The target was a NIPSNAP family protein from Pseudomonas: MITCHLKYQIDPYQIPAFENYSRLWIRIVNRMGGTHHGYFLPAEGANNVAYCLFSFPSLADYERYREESKTDPECVSTFALAADKRFIVSTERSFMRPVLD

The starting binder was this nanobody, numbered sequentially along its chain: QVQLVETGGGLVQPGGSLRLSCTASGFAFNNAIMRWVRQAPGKGLEWLSGILVRSGETTYADSVKGRFTISRDNAKNTLYLQMNSLQPDDTAVYFCAADPLFVTSVSAEDFWKDYWGQGTQVTVSS

Co-folded model of the target and the binder:
């Protein structure tokens, strides 16, 4: 099992839009063979940083998900929403070994 | 400015071997997941293998497991695919692709940000 960690720099004036984006991706990842562990939005401290974590059984499964997401209608429309609203400034992706128990 | 150039393709007899190379420039090679993908005539893209950056962990599609080996040389910004026991069904254009782990200059489409080479032809026939 491999876990993808995403660190987002976001527009603090558009946190509600980012939250809606997050809810869409939780459902999408779970539908497409992953396990989403949730998004973590600003509460105290920095107001422009968010995180999410999701897992796939293998790197191969993750890479297949990446390719399928390019043509999946829901993925495409969700990416278009982010491109239109511009609530994400940058992302950093890391792959981690999960310890869940 | 990002460039991936595949080399090492060609004509080989069944059972033969080839080593593909992919030379990268214009991005942080040692901060990108690298992978090989192929496209057979009249077919869609088939993911073959990927290699993680730090751990060097490799994963293979079942169709090539045991026959193909992915490796990387970070000092030379080069990705390799050693292909053994080649069969006619391995005939395809082979592409290398890169998934950068950090993207600071992009808008909200970061999930799809990747880079592809032009491909190199591999033909396996008698």
């Amino acid at each position: 099992m491999i876990t993808c960690h995403l660190k987002y720099q976001i527009d603090p004036y558009q946190i509600p839009a980012f939250e809606n984006y997050s809810r869409l991706w939780i459902r999408i990842v779970n539908r497409m063979g992953g396990t989403h562990h949730g998004y973590f939005l600003p509460a105290e401290g920095a107001n422009n940083v968010a995180y999410c974590l999701f897992s796939f059984p293998s790197l191969a499964d993750y890479e297949r998900y990446r390719e399928e997401s390019k043509t999946d209608p829901e993925c495409v429309s969700t990416f278009a929403l982010a491109a239109d609203k511009r609530f994400i400034v940058s992302t950093e992706r890391s792959f981690m070994r999960p310890v869940l128990d | 400015q990002v460039q991936l150039v595949e080399t090492g393709g060609g004509l080989v007899q069944p059972g033969g071997s080839l080593r593909l190379s992919c030379t990268a420039s214009g991005f942080a090679f040692n901060n990108a997941i690298m992978r090989w993908v192929r496209q057979a005539p009249g077919k869609g893209l088939e993911w073959l293998s990927g290699i993680l950056v730090r751990s060097g962990e490799t994963t293979y599609a079942d169709s090539v497991k045991g026959r193909f080996t992915i490796s990387r040389d970070n000092a030379k910004n080069t990705l390799y695919l050693q292909m053994n026991s080649l069969q006619p069904d391995d005939t395809a254009v082979y592409f290398c692709a890169a998934d950068p782990l950090f993207v600071t200059s992009v808008s909200a489409e970061d999930f799809w940000k990747d880079y592809w080479g032009q491909g190199t032809q591999v033909t396996v026939s008698s």

Every structure and effect here was predicted, and nothing was measured.

## Step 1: R35N

We began in CDR1, where R35N replaced an arginine that formed a salt bridge with the target's Glu63. Computed binding went down sharply, so the starting design remained the template, our best so far. The variant could not be placed reliably, probably because asparagine was too short and lacked the charge for that bridge.

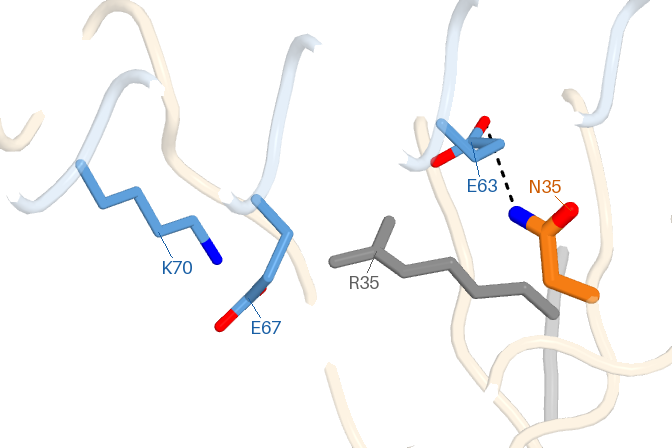
R35N beside the target's Glu63, Glu67 and Lys70, with the old side chain gray, the new one orange and target residues blue. Throughout, dashed lines are the polar contacts of just the one model drawn; a bond that most other predictions lack is treated as absent in the text.

## Step 2: I33L

Nearby, I33L reshaped a side chain that rested against the target's Phe95. The predicted effect was about neutral, and the template stayed. Leucine lay against the target's Leu59, Tyr62 and Glu63 instead, apparently an even trade.

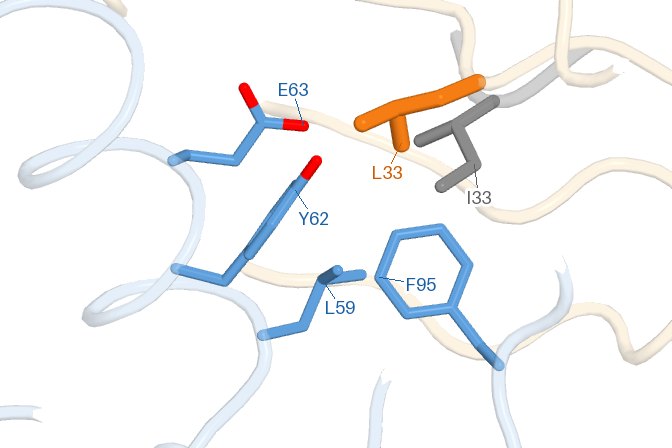
I33L with the target's Leu59, Tyr62, Glu63 and Phe95.

## Step 3: F102H/W112S

In CDR3, F102H/W112S replaced two aromatics. Phe102 had touched the target's Glu92, while Trp112 had hydrogen-bonded to its Ser69 and leaned on its Lys70, Val76 and Phe79. Computed binding went up greatly, making this the template.

His102 only grazed the target, Ser112 kept the Phe79 contact, and the binder's Glu57 reached the target's Leu59. Shedding bulk may have let the binder settle better, though neither swap could be credited alone.

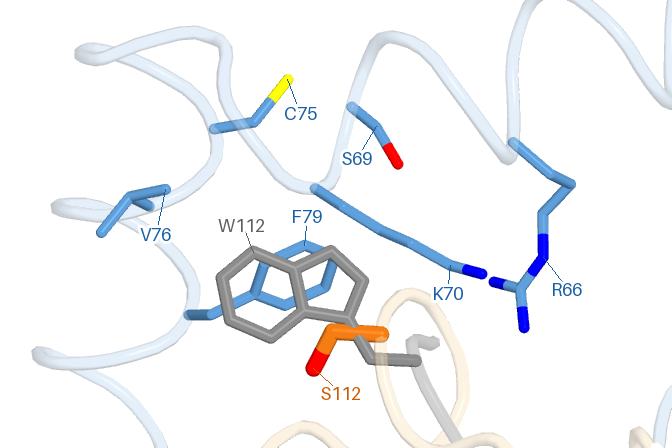
W112S among the target's Arg66, Ser69, Lys70, Cys75, Val76 and Phe79.

## Step 4: E57A/A108E

E57A/A108E changed that CDR2 glutamate on the target's Leu59, along with a CDR3 alanine on its Phe79. The pair was predicted to destabilize the complex severely. No dependable arrangement emerged, perhaps because a charged side chain was costly to bury beside an aromatic ring.

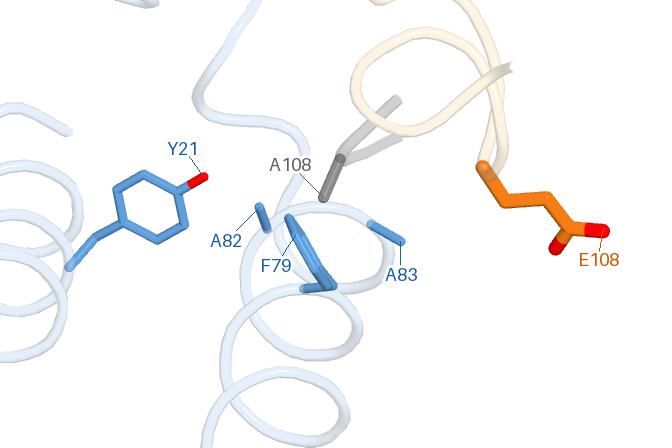
A108E, overlaid on the template's pose, with the target's Tyr21, Phe79, Ala82 and Ala83.

## Step 5: F111W

F111W enlarged a CDR3 residue whose ring met the target's Phe54 and Phe79 and whose backbone hydrogen-bonded to its Arg66. The predicted effect was strongly negative. Tryptophan sat against the target's Ile88 and Thr91 instead, suggesting that it did not fit the original space.

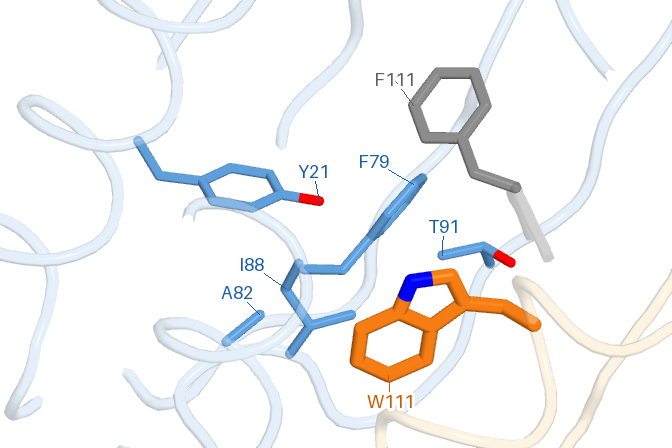
F111W, with the old binder overlaid on the new pose, near the target's Tyr21, Phe79, Ala82, Ile88 and Thr91.

## Step 6: L52Y/S112A

Next came L52Y/S112A. Leu52 in CDR2 had nestled against the target's Leu59 and Phe95, and Ser112 against its Phe79. Computed binding went far down. Ala112 kept its contact, but Tyr52 gave up Phe95 and hydrogen-bonded to the target's Glu63, while the binder's Phe111 lost its backbone bond. The new polar contact probably could not repay those losses.

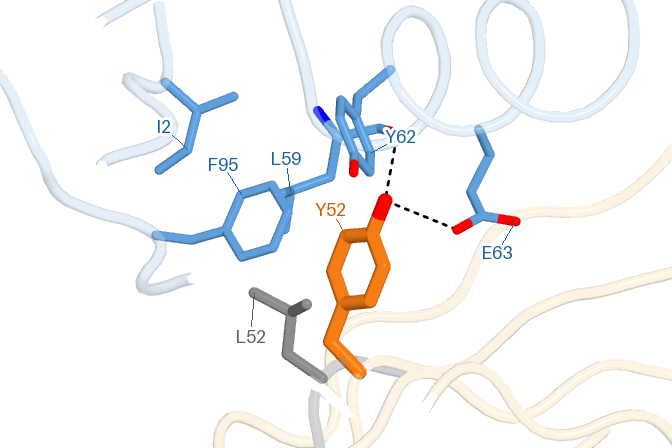
L52Y with the target's Ile2, Leu59, Tyr62, Glu63 and Phe95.

## Step 7: E57L/A108M

E57L/A108M put sizeable hydrophobic side chains at the positions touching the target's Leu59 and Phe79. A large negative effect was predicted. Leu57 merely brushed the target's Ile2, and Met108 found no lasting partner, so the added nonpolar surface seemingly went unused.

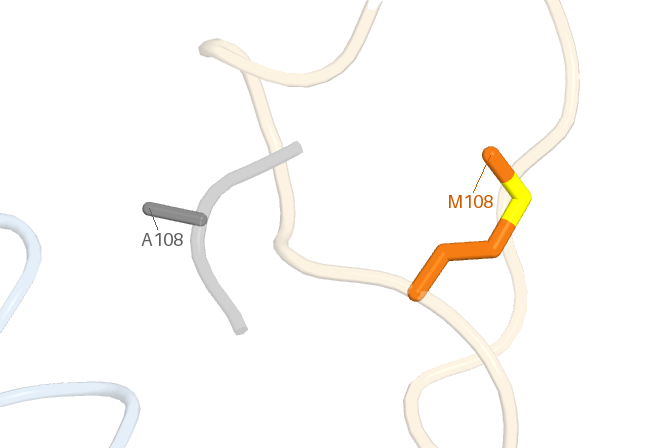
A108M, with the old binder overlaid on the new pose and no target residue near enough to draw.

## Step 8: N31M/A108V

N31M/A108V altered a CDR1 asparagine that skimmed the target's Glu92, plus the alanine on its Phe79. Computed binding went down steeply, leaving no trustworthy model of the contacts. Every larger residue tried at binder position 108 had fared badly, hinting at a tight space, although each came with another swap.

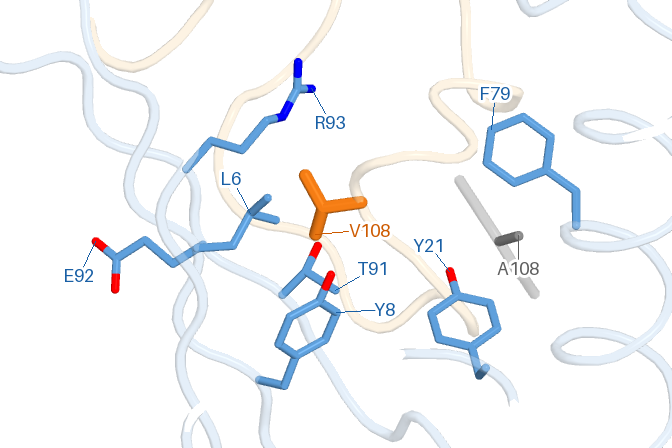
A108V, overlaid on the template's pose, with target residues including Tyr21, Phe79 and Thr91.

## Step 9: L101F

L101F changed a CDR3 leucine that paired backbone to backbone with the target's Arg93 and lay against both that residue and Phe95. This swap was predicted to destabilize the complex greatly. The binder's placement became uncertain; a rigid ring may have pushed the paired backbones apart.

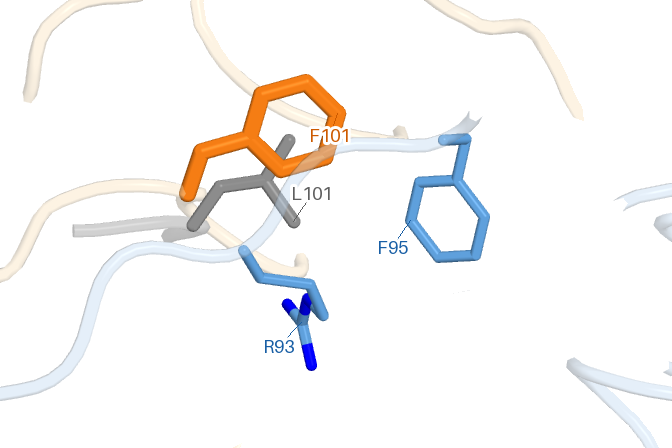
L101F beside the target's Arg93 and Phe95.

## Step 10: V103Y/T104Q

Further along CDR3, V103Y/T104Q replaced a valine that shared a backbone hydrogen bond with the target's Thr91 and a threonine touching its Ser90. The predicted effect was heavily negative, with no credible binding geometry. Both original residues were beta-branched, a shape that likely helped hold the loop extended along the target's strand.

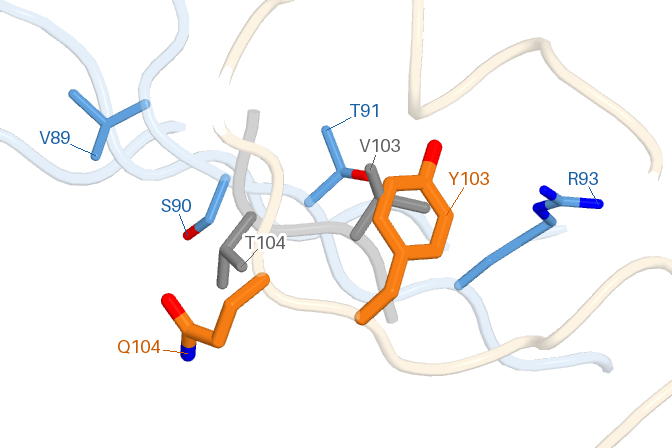
V103Y/T104Q with the target's Val89, Ser90, Thr91 and Arg93.

## Step 11: P100M

P100M removed a CDR3 proline whose backbone hydrogen-bonded to the target's Arg93. Computed binding went down a long way, and the new contacts could not be read reliably. Proline restricts backbone motion, so it may have preshaped the loop.

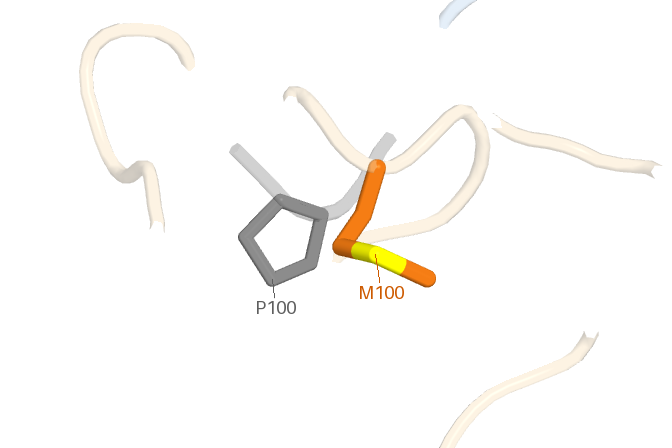
P100M, with no target residue close enough to show.

## Step 12: V53P

V53P introduced a proline in CDR2, where valine had made no consistent contact with the target. The predicted effect was positive, and the variant became the template. Proline had no steady partner either, while the binder's Phe111 gained the target's Ser90 but lost its Phe79 and Arg66. These contacts did not explain the gain; a stiffer loop was one possibility.

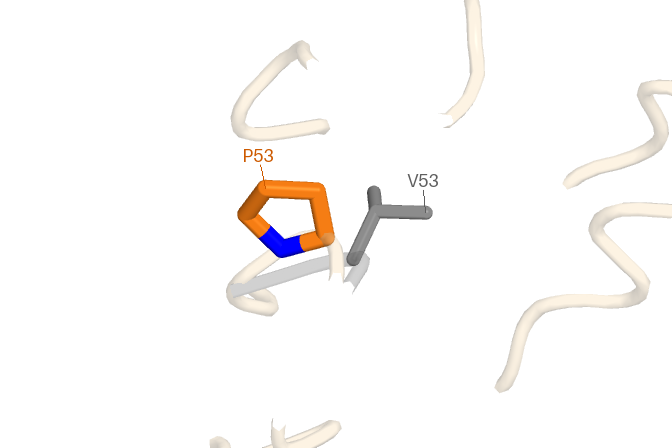
V53P, with no target residue within drawing distance.

## Step 13: S105D

S105D added a charge in CDR3, where serine had paired its backbone with the target's Val89. It was predicted to destabilize the complex badly. Aspartate lost that bond and only brushed the target's Arg86 and Val89, probably because a carboxylate suited this partly nonpolar stretch poorly.

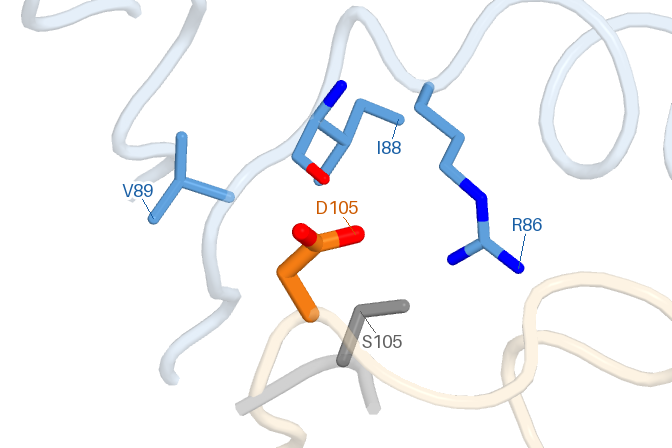
S105D near the target's Arg86, Ile88 and Val89.

## Step 14: G50F/L101M

G50F/L101M replaced a CDR2 glycine that grazed the target's Glu63 and the leucine on its Arg93 and Phe95. Computed binding went down drastically, and no convincing arrangement remained. A ring may not have fitted where glycine sat, or methionine may have packed less neatly than leucine.

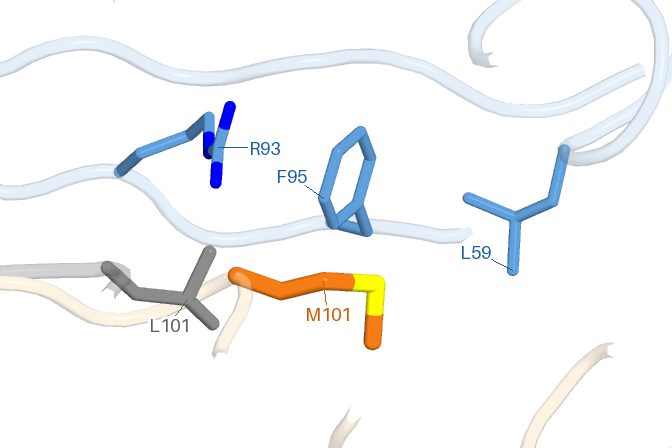
L101M with the target's Leu59, Arg93 and Phe95.

## Step 15: E57Y/S105I

E57Y/S105I revisited the glutamate on the target's Leu59 and the serine paired with its Val89. Together, the swaps were predicted to stabilize the complex, and both entered the template.

Tyr57 covered the target's Ile2 as well as Leu59. Ile105 kept the backbone bond and lay along the target from Ile88 to Thr91. Both plausibly buried more nonpolar surface, though their shares could not be separated.

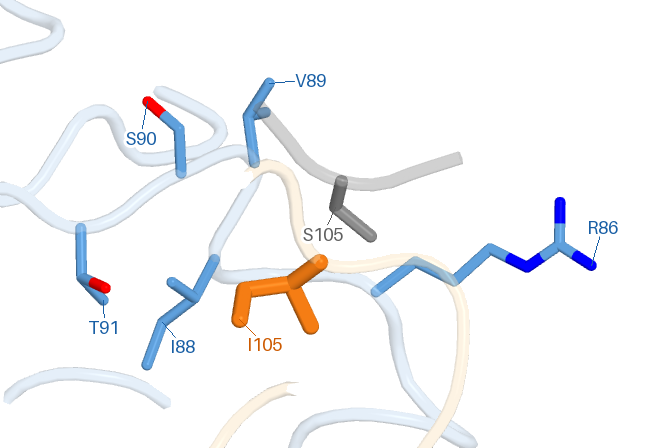
S105I along the target's Arg86, Ile88, Val89, Ser90 and Thr91.

## Step 16: T104Y

T104Y enlarged a threonine that by now only skimmed the target's Val89 and Ser90. Computed binding hardly moved, so the swap was not kept. Tyrosine rested on Ser90, suggesting room for a ring but little to gain from one.

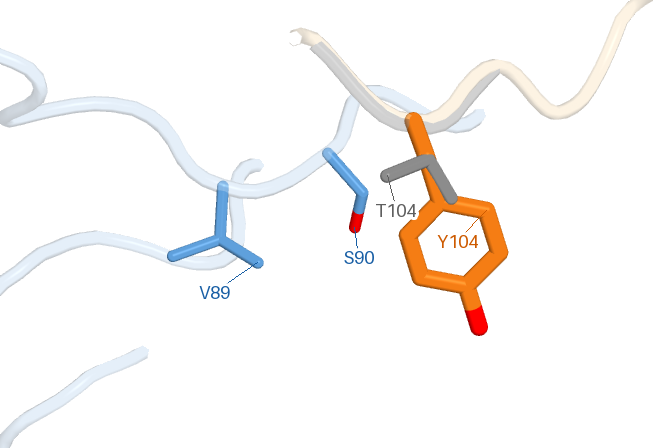
T104Y beside the target's Val89 and Ser90.

## Step 17: H102F/I105S

H102F/I105S restored two starting residues, where histidine had touched the target's Glu92 and isoleucine had covered its Ile88 through Thr91. The predicted effect was negative. Phe102 contacted the target's Ser90 and Glu92, while Ser105 held only the backbone bond to Val89. Lost isoleucine packing was a likely cause, though not isolated here.

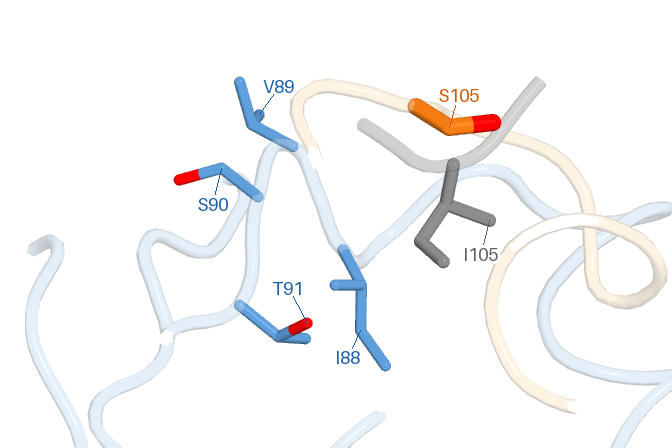
I105S with the target's Ile88, Val89, Ser90 and Thr91.

## Step 18: I105S/F111L

I105S/F111L removed the same isoleucine along with Phe111, which in this template touched the target's Phe79, Ala82 and Ile88 and hydrogen-bonded to its Arg66. Computed binding went down sharply. Ser105 lost even the backbone pairing, and Leu111 reached only Phe79. Shrinking both neighbors of the target's Ile88 probably loosened CDR3.

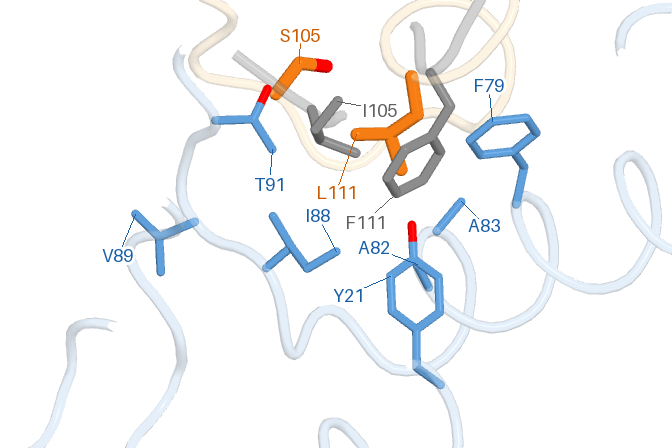
I105S/F111L with target residues including Phe79, Ala82, Ile88 and Val89.

## Step 19: R35I/L101Y

R35I/L101Y changed the arginine bridging to the target's Glu63 and the leucine paired with its Arg93. The predicted effect was strongly negative, and the binder could not be placed with confidence. Lost charge and added bulk may both have hurt, as the single swaps at these positions suggested.

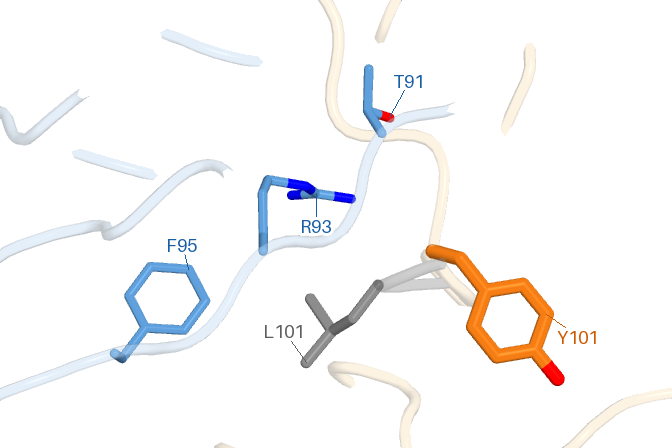
L101Y, overlaid on the template's pose, with the target's Thr91, Arg93 and Phe95.

## What the predictions favored

The best design came from step 15 and carried V53P/E57Y/F102H/S105I/W112S: QVQLVETGGGLVQPGGSLRLSCTASGFAFNNAIMRWVRQAPGKGLEWLSGILPRSGYTTYADSVKGRFTISRDNAKNTLYLQMNSLQPDDTAVYFCAADPLHVTIVSAEDFSKDYWGQGTQVTVSS

Its computed binding was far above that of the start, and its interface was modelled with confidence.

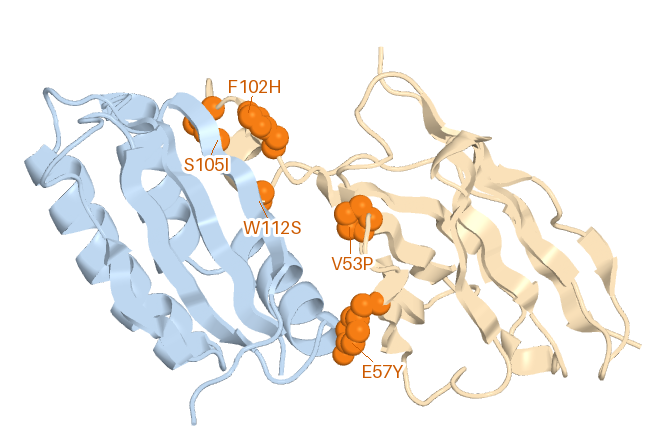
The whole final complex, with the target pale blue, the binder pale orange and side chains that differ from the start as orange spheres.

So what did this target want? The predictions favored a CDR3 running along its Val89 to Arg93 strand, held by backbone hydrogen bonds from binder positions 100, 101, 103 and 105. The best design had proline, leucine, valine and isoleucine there, respectively. Against the target's helices, the predictions favored the binder's Arg35 opposite Glu63, and its Phe111 and small Ala108 near Phe79. In CDR2, they favored proline at 53, with Leu52 and Tyr57 covering the target's nonpolar patch of Ile2, Leu59 and Phe95.

Binder positions 33 and 104 tolerated leucine and tyrosine, and histidine at 102 with serine at 112 outranked the bulkier starting pair. The predictions argued against losing the charge at 35 or the proline at 100, and against a ring at 101, aspartate at 105 or tryptophan at 111. On the weaker evidence of paired swaps, they also discouraged extra bulk at 50, 52, 103 and 108.